Mutating a nanobody against a DUF1508 protein

The target is a DUF1508 domain-containing protein from Bacteroidota: MGLFIITKRTNGDYQFNLKAANGQIILTSEGYSTKNSCHRGIQSVIENSQIDSQFDRKTSTNGFYYFILKARNGEIIGVSQMYASEAGRENGIYSVKINAIQSQIADKS

The starting nanobody, numbered sequentially along its chain: EVQLVESGGGLVQPGGSLRLSCAASGFTFSNDLMHWVRQAPGKGLEWIGRIWGGYLINYAPSLKSLVTISRDNSKNTLYLQMNSLRAEDTATYYCVRENLRSSSPEDNHWGQGTTVTVSS

In silico complex, binder last:
């Protein structure tokens, strides 16, 4: 079971991380000005993570692998950790797909 | 157009600290993935770390305890704090922009670099 953790930053922004069941942060959000927009961002991750074409597979300038998740309008709603292999990145995408739909929200703001 | 200008390099003694800056313009700074990379004389490129937003920061494992990446969105400026500097940290340091909204690698942009020399 996945966990969306919401925190309030010192600048007043709300931000979430998605944790997998093993405790690893698998997707990091941008900052949101309101808690409501942060929750809409979480819902956007839940919806878009079920559509494979919304994941962009990237290779960083250092040769590590990562991915981003986009909303339907093209806005970036999450960025992954870095992976040493393409296989690791694909496991990360799968992890987001399964953890996002069976997730709880921990509001620590 | 995208411009990245590094500054803050210079001569520093072993064990010292230095903060490098990267002034950015021509893009939405907060939406892009920024990197610090260095190249020691006669060596290949070495990745130092990356930052996206203020919330995703990753470091090369060998440098994790020695460096800190931060940014100031109001100044469109990226920072690299380096501590406990050694002679092997002598290098030209570059900031690099990776445009997450583009699938084209040619949209990556490099600054001209700032040189750090660690010498007694």
């Amino acid at each position: 079971m996945g966990l969306f953790i919401i925190t309030k930053r010192t600048n007043g922004d709300y931000q979430f991380n998605l944790k997998a069941a093993n405790g690893q942060i698998i997707l990091t959000s941008e900052g949101y000005s309101t808690k409501n927009s942060c929750h809409r961002g979480i819902q956007s991750v839940i919806e878009n993570s079920q559509i494979d074409s919304q994941f962009d597979r990237k290779t960083s300038t250092n040769g590590f692998y990562y991915f981003i998740l986009k909303a339907r309008n093209g806005e970036i709603i999450g960025v992954s950790q870095m992976y040493a292999s393409e296989a690791g990145r694909e496991n990360g995408i799968y992890s987001v797909k399964i953890n996002a739909i069976q997730s709880q929200i921990a509001d620590k703001s | 157009e995208v411009q990245l200008v590094e500054s803050g390099g210079g001569l520093v003694q072993p064990g010292g600290s230095l903060r490098l800056s990267c002034a950015a313009s021509g893009f939405t700074f907060s939406n892009d993935l920024m990197h610090w990379v260095r190249q020691a004389p006669g060596k290949g490129l070495e990745w130092i770390g990356r930052i996206w937003g203020g919330y995703l920061i990753n470091y090369a494992p060998s440098l994790k305890s020695l460096v800190t990446i931060s940014r100031d969105n109001s100044k469109n400026t990226l920072y690299l704090q380096m501590n406990s500097l050694r002679a092997e940290d002598t290098a030209t340091y570059y900031c690099v922009r990776e445009n997450l909204r583009s699938s084209s690698p040619e949209d990556n942009h490099w600054g001209q670099g700032t040189t750090v020399t660690v010498s007694s």

Every structure and effect described here comes from computational prediction rather than measurement.

Problem: What does L33F+Y55W do to the starting binder?

Solution: It is predicted to diminish binding greatly and is dropped. In the parent sequence, L33 in CDR1 rests against target Y66, while Y55 in CDR2 touches target R9, Q15, E30 and G31 and hydrogen-bonds to D13. The variant cannot be placed reliably, and neither enlargement can be blamed alone.

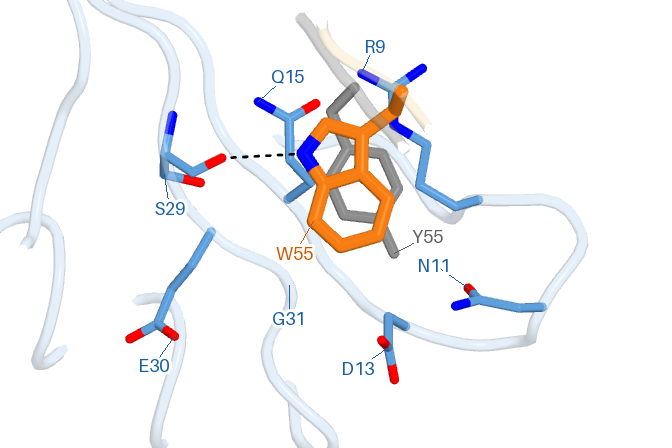
Y55W near target R9, D13 and E30, with the old side chain gray, the new one orange and target residues blue. These views use one predicted model apiece and draw its polar contacts as dashes; the text counts only contacts that most of the models share.

Problem: How does R50S+N58L fare in CDR2?

Solution: This variant is a poorer predicted binder. Both original residues contact target M82, and R50 hydrogen-bonds to the backbone of target S80. Serine is probably too short to reach it, though the new binding geometry is uncertain.

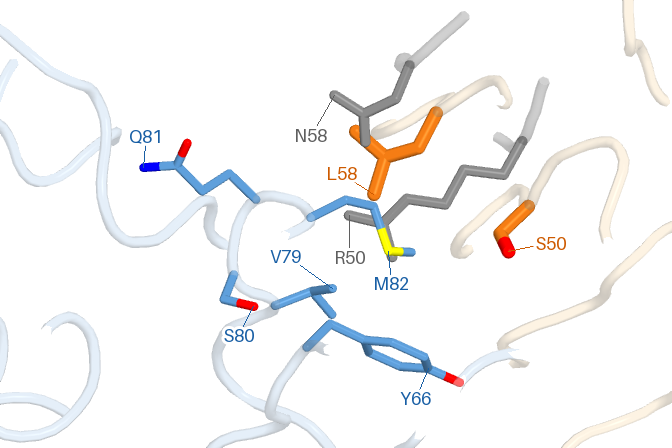
R50S+N58L beside target S80 and M82.

Problem: What about E98N+N99Y in CDR3?

Solution: The pair is predicted to be damaging. Binder E98 hydrogen-bonds to target Y66, whereas N99 only grazes target K58. A shorter, neutral asparagine at 98 might lose that bond, but there is no dependable pose to check.

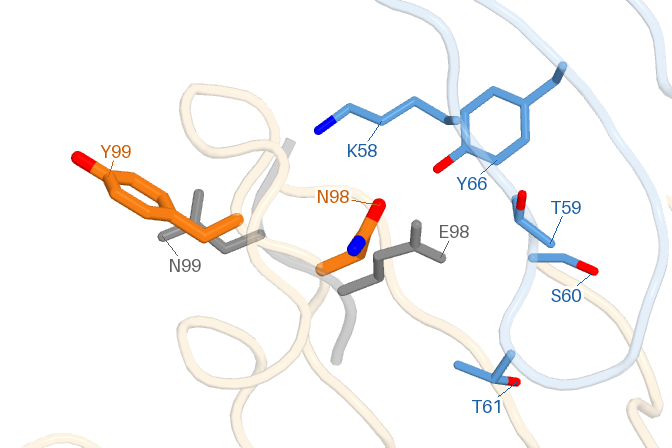
E98N+N99Y near target K58 and Y66.

Problem: What follows from H35I+E98Y?

Solution: Predicted binding diminishes. Binder H35 in CDR1 scarcely reaches target S60, and the E98 carboxylate that bonds to target Y66 is again removed. That shared loss suggests the glutamate matters, although the variant's placement is unresolved.

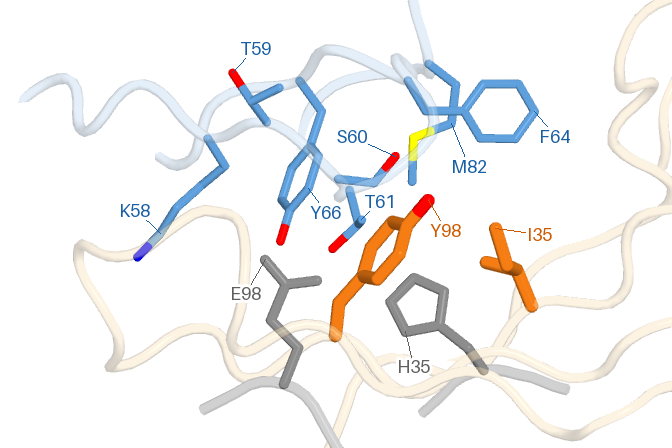
H35I+E98Y near target K58, S60 and Y66.

Problem: How does CDR1 respond to N31H+L33I?

Solution: The variant is a better predicted binder and becomes the parent sequence. Binder N31 brushes target I76, and H31 has no lasting contact. Position 33 trades target Y66 for I68 and V79, so isoleucine's branching may suit these aliphatic neighbours, though its contribution is not isolated.

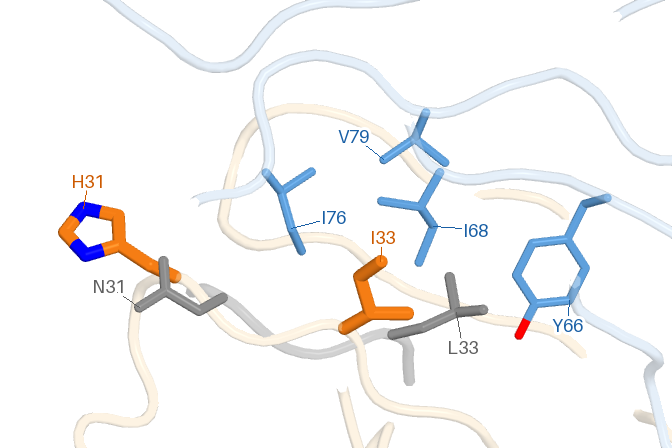
N31H+L33I with target Y66, I68, I76 and V79.

Problem: What does W52R+S103D do to this new parent sequence?

Solution: It is predicted to be severely damaging. Binder W52 in CDR2 spreads across target S29, E30, I76, G78 and V79, while S103 in CDR3 hydrogen-bonds to target D56 and the R57 backbone. No reliable pose emerges, but arginine plausibly fits the partly hydrophobic patch badly, and aspartate could repel D56.

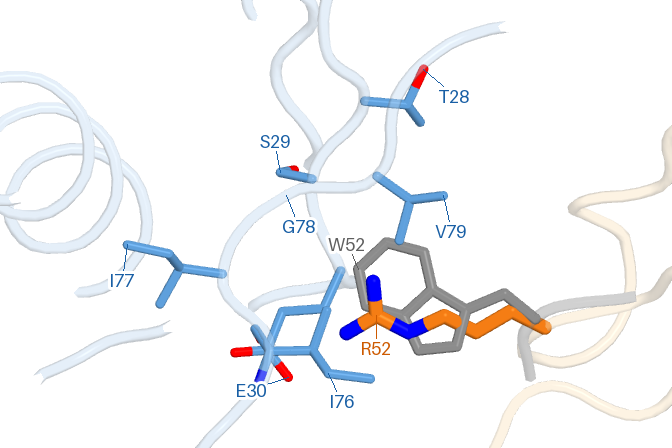
W52R overlaid on the parent pose, near target E30, I76 and V79.

Problem: What happens with I33L+N58S?

Solution: Predicted binding falls sharply, leaving the geometry uncertain. Binder I33 contacts target I68 and V79, and binder N58 lies against target M82. Since the starting design accommodates leucine at 33, shortening residue 58 is a reasonable but unproven suspect.

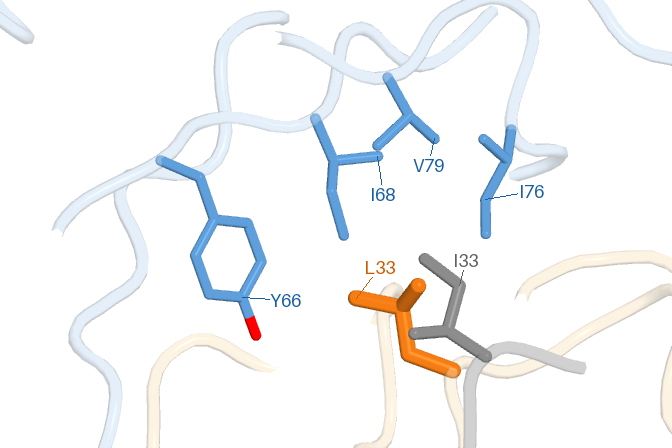
I33L overlaid on the parent pose, near target I68 and V79.

Problem: How does Y55H+N99D compare?

Solution: It is a poorer predicted binder. Binder Y55 lies on target E30 and G31, whereas H55 touches and hydrogen-bonds to target Q15. D99 loses the backbone hydrogen bond that N99 now makes to target K58. The binder also shifts: its I33 moves from target I68 to Y66, its H35 gains target T61, and framework W47 leaves target S60 and F64. The cost may therefore be spread across the interface.

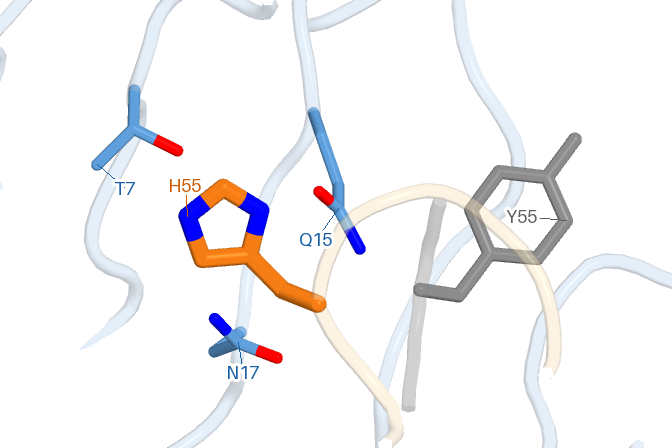
Y55H near target T7, Q15 and N17, with the old binder overlaid on the new pose.

Problem: What is the effect of E98P+L100I?

Solution: It is predicted to diminish binding greatly. In this parent sequence, E98 forms a salt bridge with target K58 besides bonding to Y66, and L100 touches target I76 while its backbone bonds to target K70. Proline cannot supply glutamate's polar interactions and may distort CDR3, although no trustworthy pose shows this.

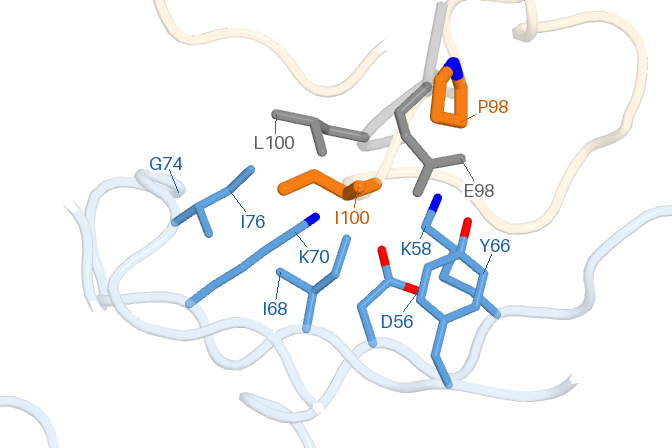
E98P+L100I overlaid on the parent pose, near target K58, Y66 and I76.

Problem: Where does G54D+Y55W lead?

Solution: It is predicted to boost binding greatly, and both mutations join the parent sequence. Binder D54 keeps glycine's backbone hydrogen bond to target R9 and adds a salt bridge. W55 retains target E30 and G31, adds packing against R9, and bonds through its backbone to target Q15. Binder I33 also regains target Y66.

An acid and a broad aromatic ring are both natural partners for arginine, which may explain the gain. Y55W also appears in the damaging pair with L33F, so its partner mutation or the surrounding sequence seems to matter.

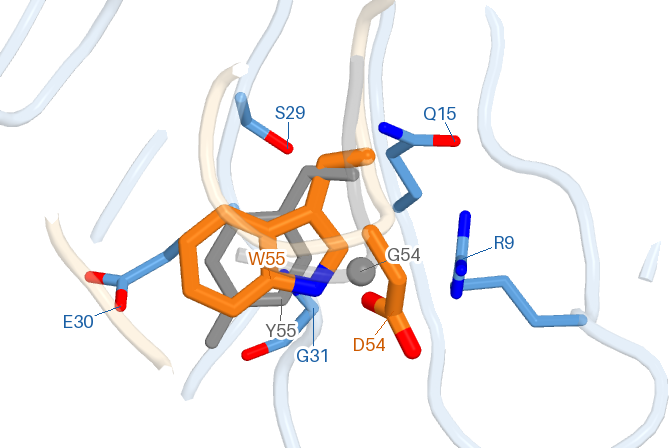
G54D+Y55W with target R9, Q15, E30 and G31.

Problem: What comes of I33T+N58W?

Solution: The variant is a far poorer predicted binder, with no settled placement. Threonine puts a hydroxyl where binder I33 meets target Y66 and I68, and tryptophan adds bulk where binder N58 meets target M82. Weaker hydrophobic packing or crowding could be responsible.

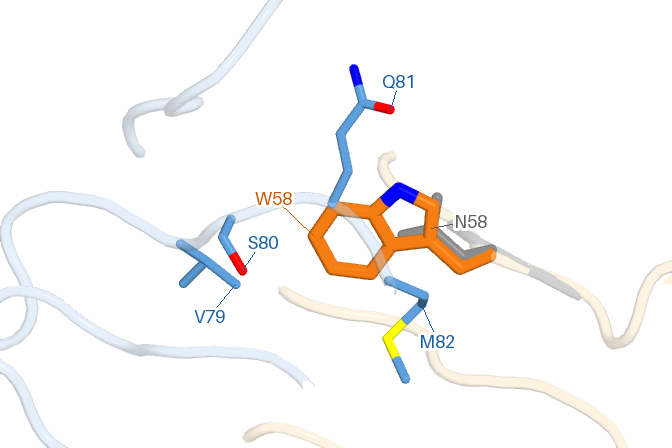
N58W overlaid on the parent pose, near target S80 and M82.

Problem: What does trimming two side chains with W52V+S102A do?

Solution: It is predicted to be highly damaging. Binder V52 keeps target V79 but gives up S29, E30, I76 and G78, while A102 preserves serine's backbone bond to target K58. Elsewhere contacts rearrange, with binder W55 reaching target S29 and I76 and binder I33 losing target I68. The missing tryptophan surface is the likelier cause.

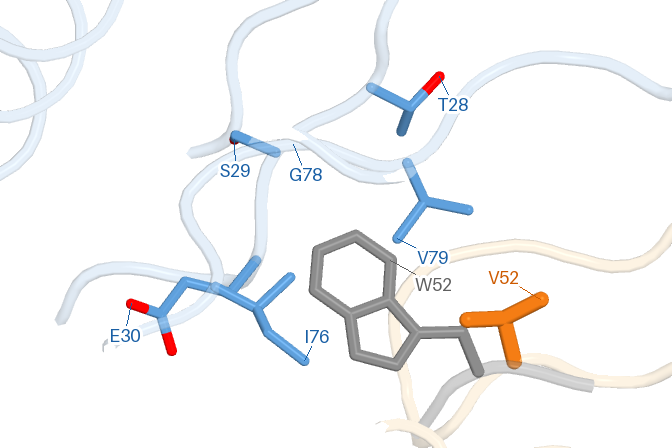
W52V with target S29, E30, I76 and V79.

Problem: How does R50N+W52A turn out?

Solution: Predicted binding diminishes steeply. The variant has no reliable pose, but it lacks both the long arginine that reaches target S80 and M82 and the ring that covers target I76 through V79.

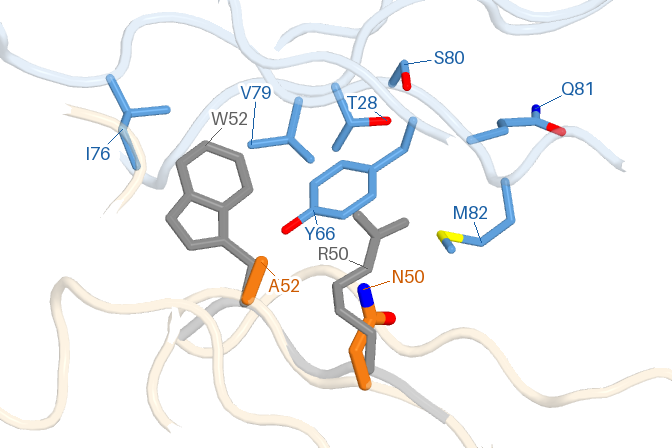
R50N+W52A overlaid on the parent pose, near target V79, S80 and M82.

Problem: And with leucine at 50, in R50L+W52A?

Solution: This too is a much poorer predicted binder, of uncertain geometry. Leucine could suit target M82, but its side chain cannot hydrogen-bond to target S80. Because both variants carry W52A, they say little about position 50 alone.

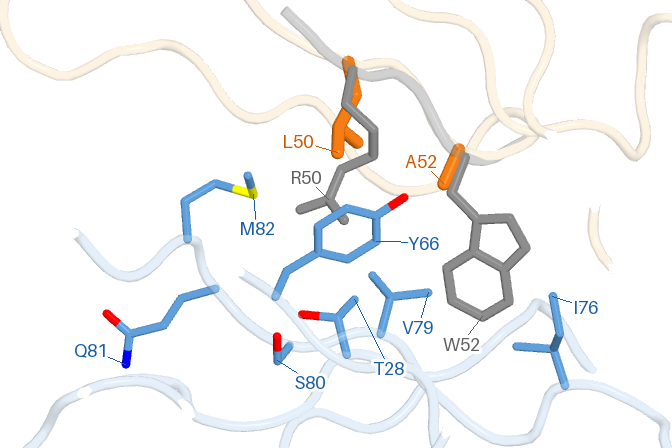
R50L+W52A near target V79, S80 and M82.

Problem: What if W52 stays and the mutations are R50F+L56T?

Solution: They are predicted to diminish binding greatly. Phenylalanine cannot reproduce arginine's bond to target S80, and threonine offers less hydrophobic surface where binder L56 in CDR2 meets target T28 and V79. Without a dependable pose, both explanations remain inferences.

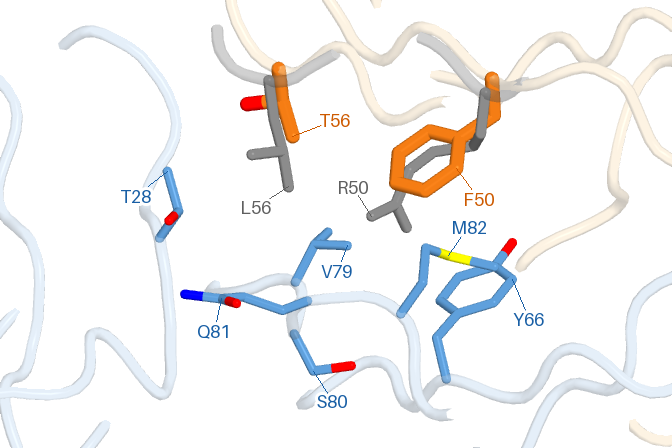
R50F+L56T overlaid on the parent pose, near target T28, V79 and S80.

Problem: What results from L56F+N99D?

Solution: The pair is predicted to be very damaging. Yet binder F56 still contacts target T28 and V79, and D99 keeps the backbone bond to target K58, so the local contacts do not explain it. Packing around target Y66 rearranges and binder D54 loses its backbone bond to target R9, suggesting an indirect cost.

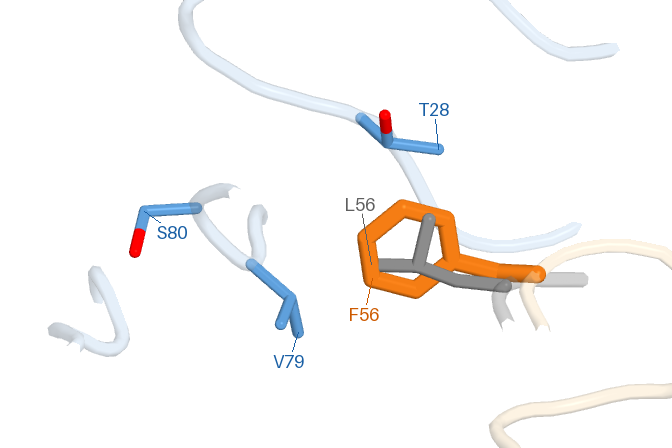
L56F beside target T28, V79 and S80.

Problem: How does CDR3 take E98H+L100F?

Solution: The result is a far poorer predicted binder that cannot be positioned with confidence. Histidine lacks the negative charge that pairs E98 with target K58, and phenylalanine may crowd the spot where L100 meets target I76.

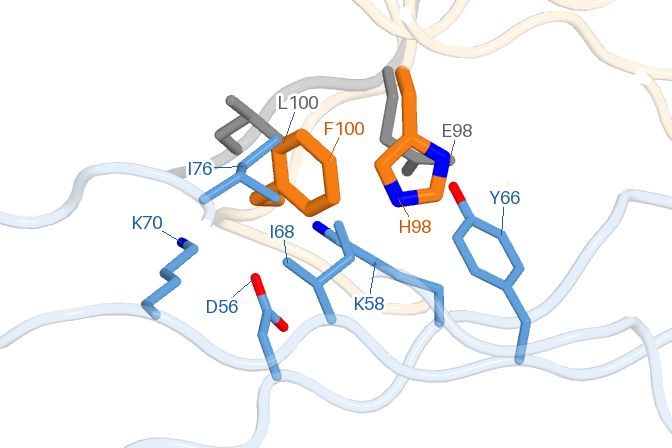
E98H+L100F overlaid on the parent pose, near target K58, Y66 and I76.

The best design carries N31H+L33I+G54D+Y55W and is a far better predicted binder than the start, with a confidently modelled interface: EVQLVESGGGLVQPGGSLRLSCAASGFTFSHDIMHWVRQAPGKGLEWIGRIWGDWLINYAPSLKSLVTISRDNSKNTLYLQMNSLRAEDTATYYCVRENLRSSSPEDNHWGQGTTVTVSS

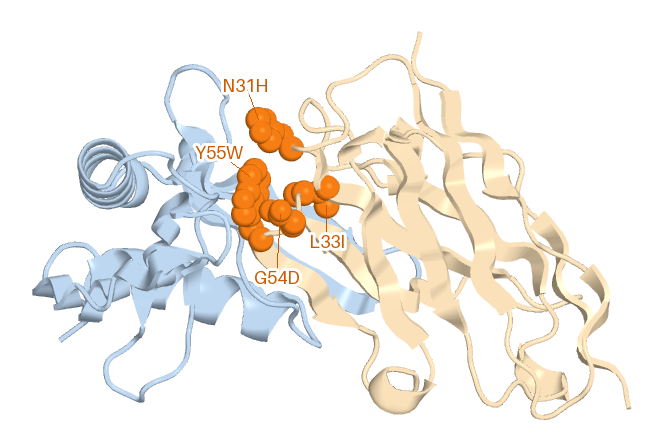
The final complex, with the target pale blue, the binder pale orange and side chains that differ from the start as orange spheres.

Against this target, the predictions favor a CDR2 with an acid at 54 and tryptophan at 55 around target R9, and a broad ring at 52 over target I76, G78 and V79. They also favor keeping binder R50 for the target S80 backbone, L56 for target T28 and V79, and N58 for target M82. In CDR1, isoleucine at 33 suits target Y66 and I68, while framework W47, never mutated, covers target S60, F64 and M82. In CDR3, the preferred residues are glutamate at 98 for target K58 and Y66, leucine at 100 for target I76, and serine at 103 for target D56.

The predictions disfavor variants that shrink or charge binder W52, replace R50 or E98, or put aspartate at 99 or 103. Since every mutation comes with a partner, each single-position preference remains an inference.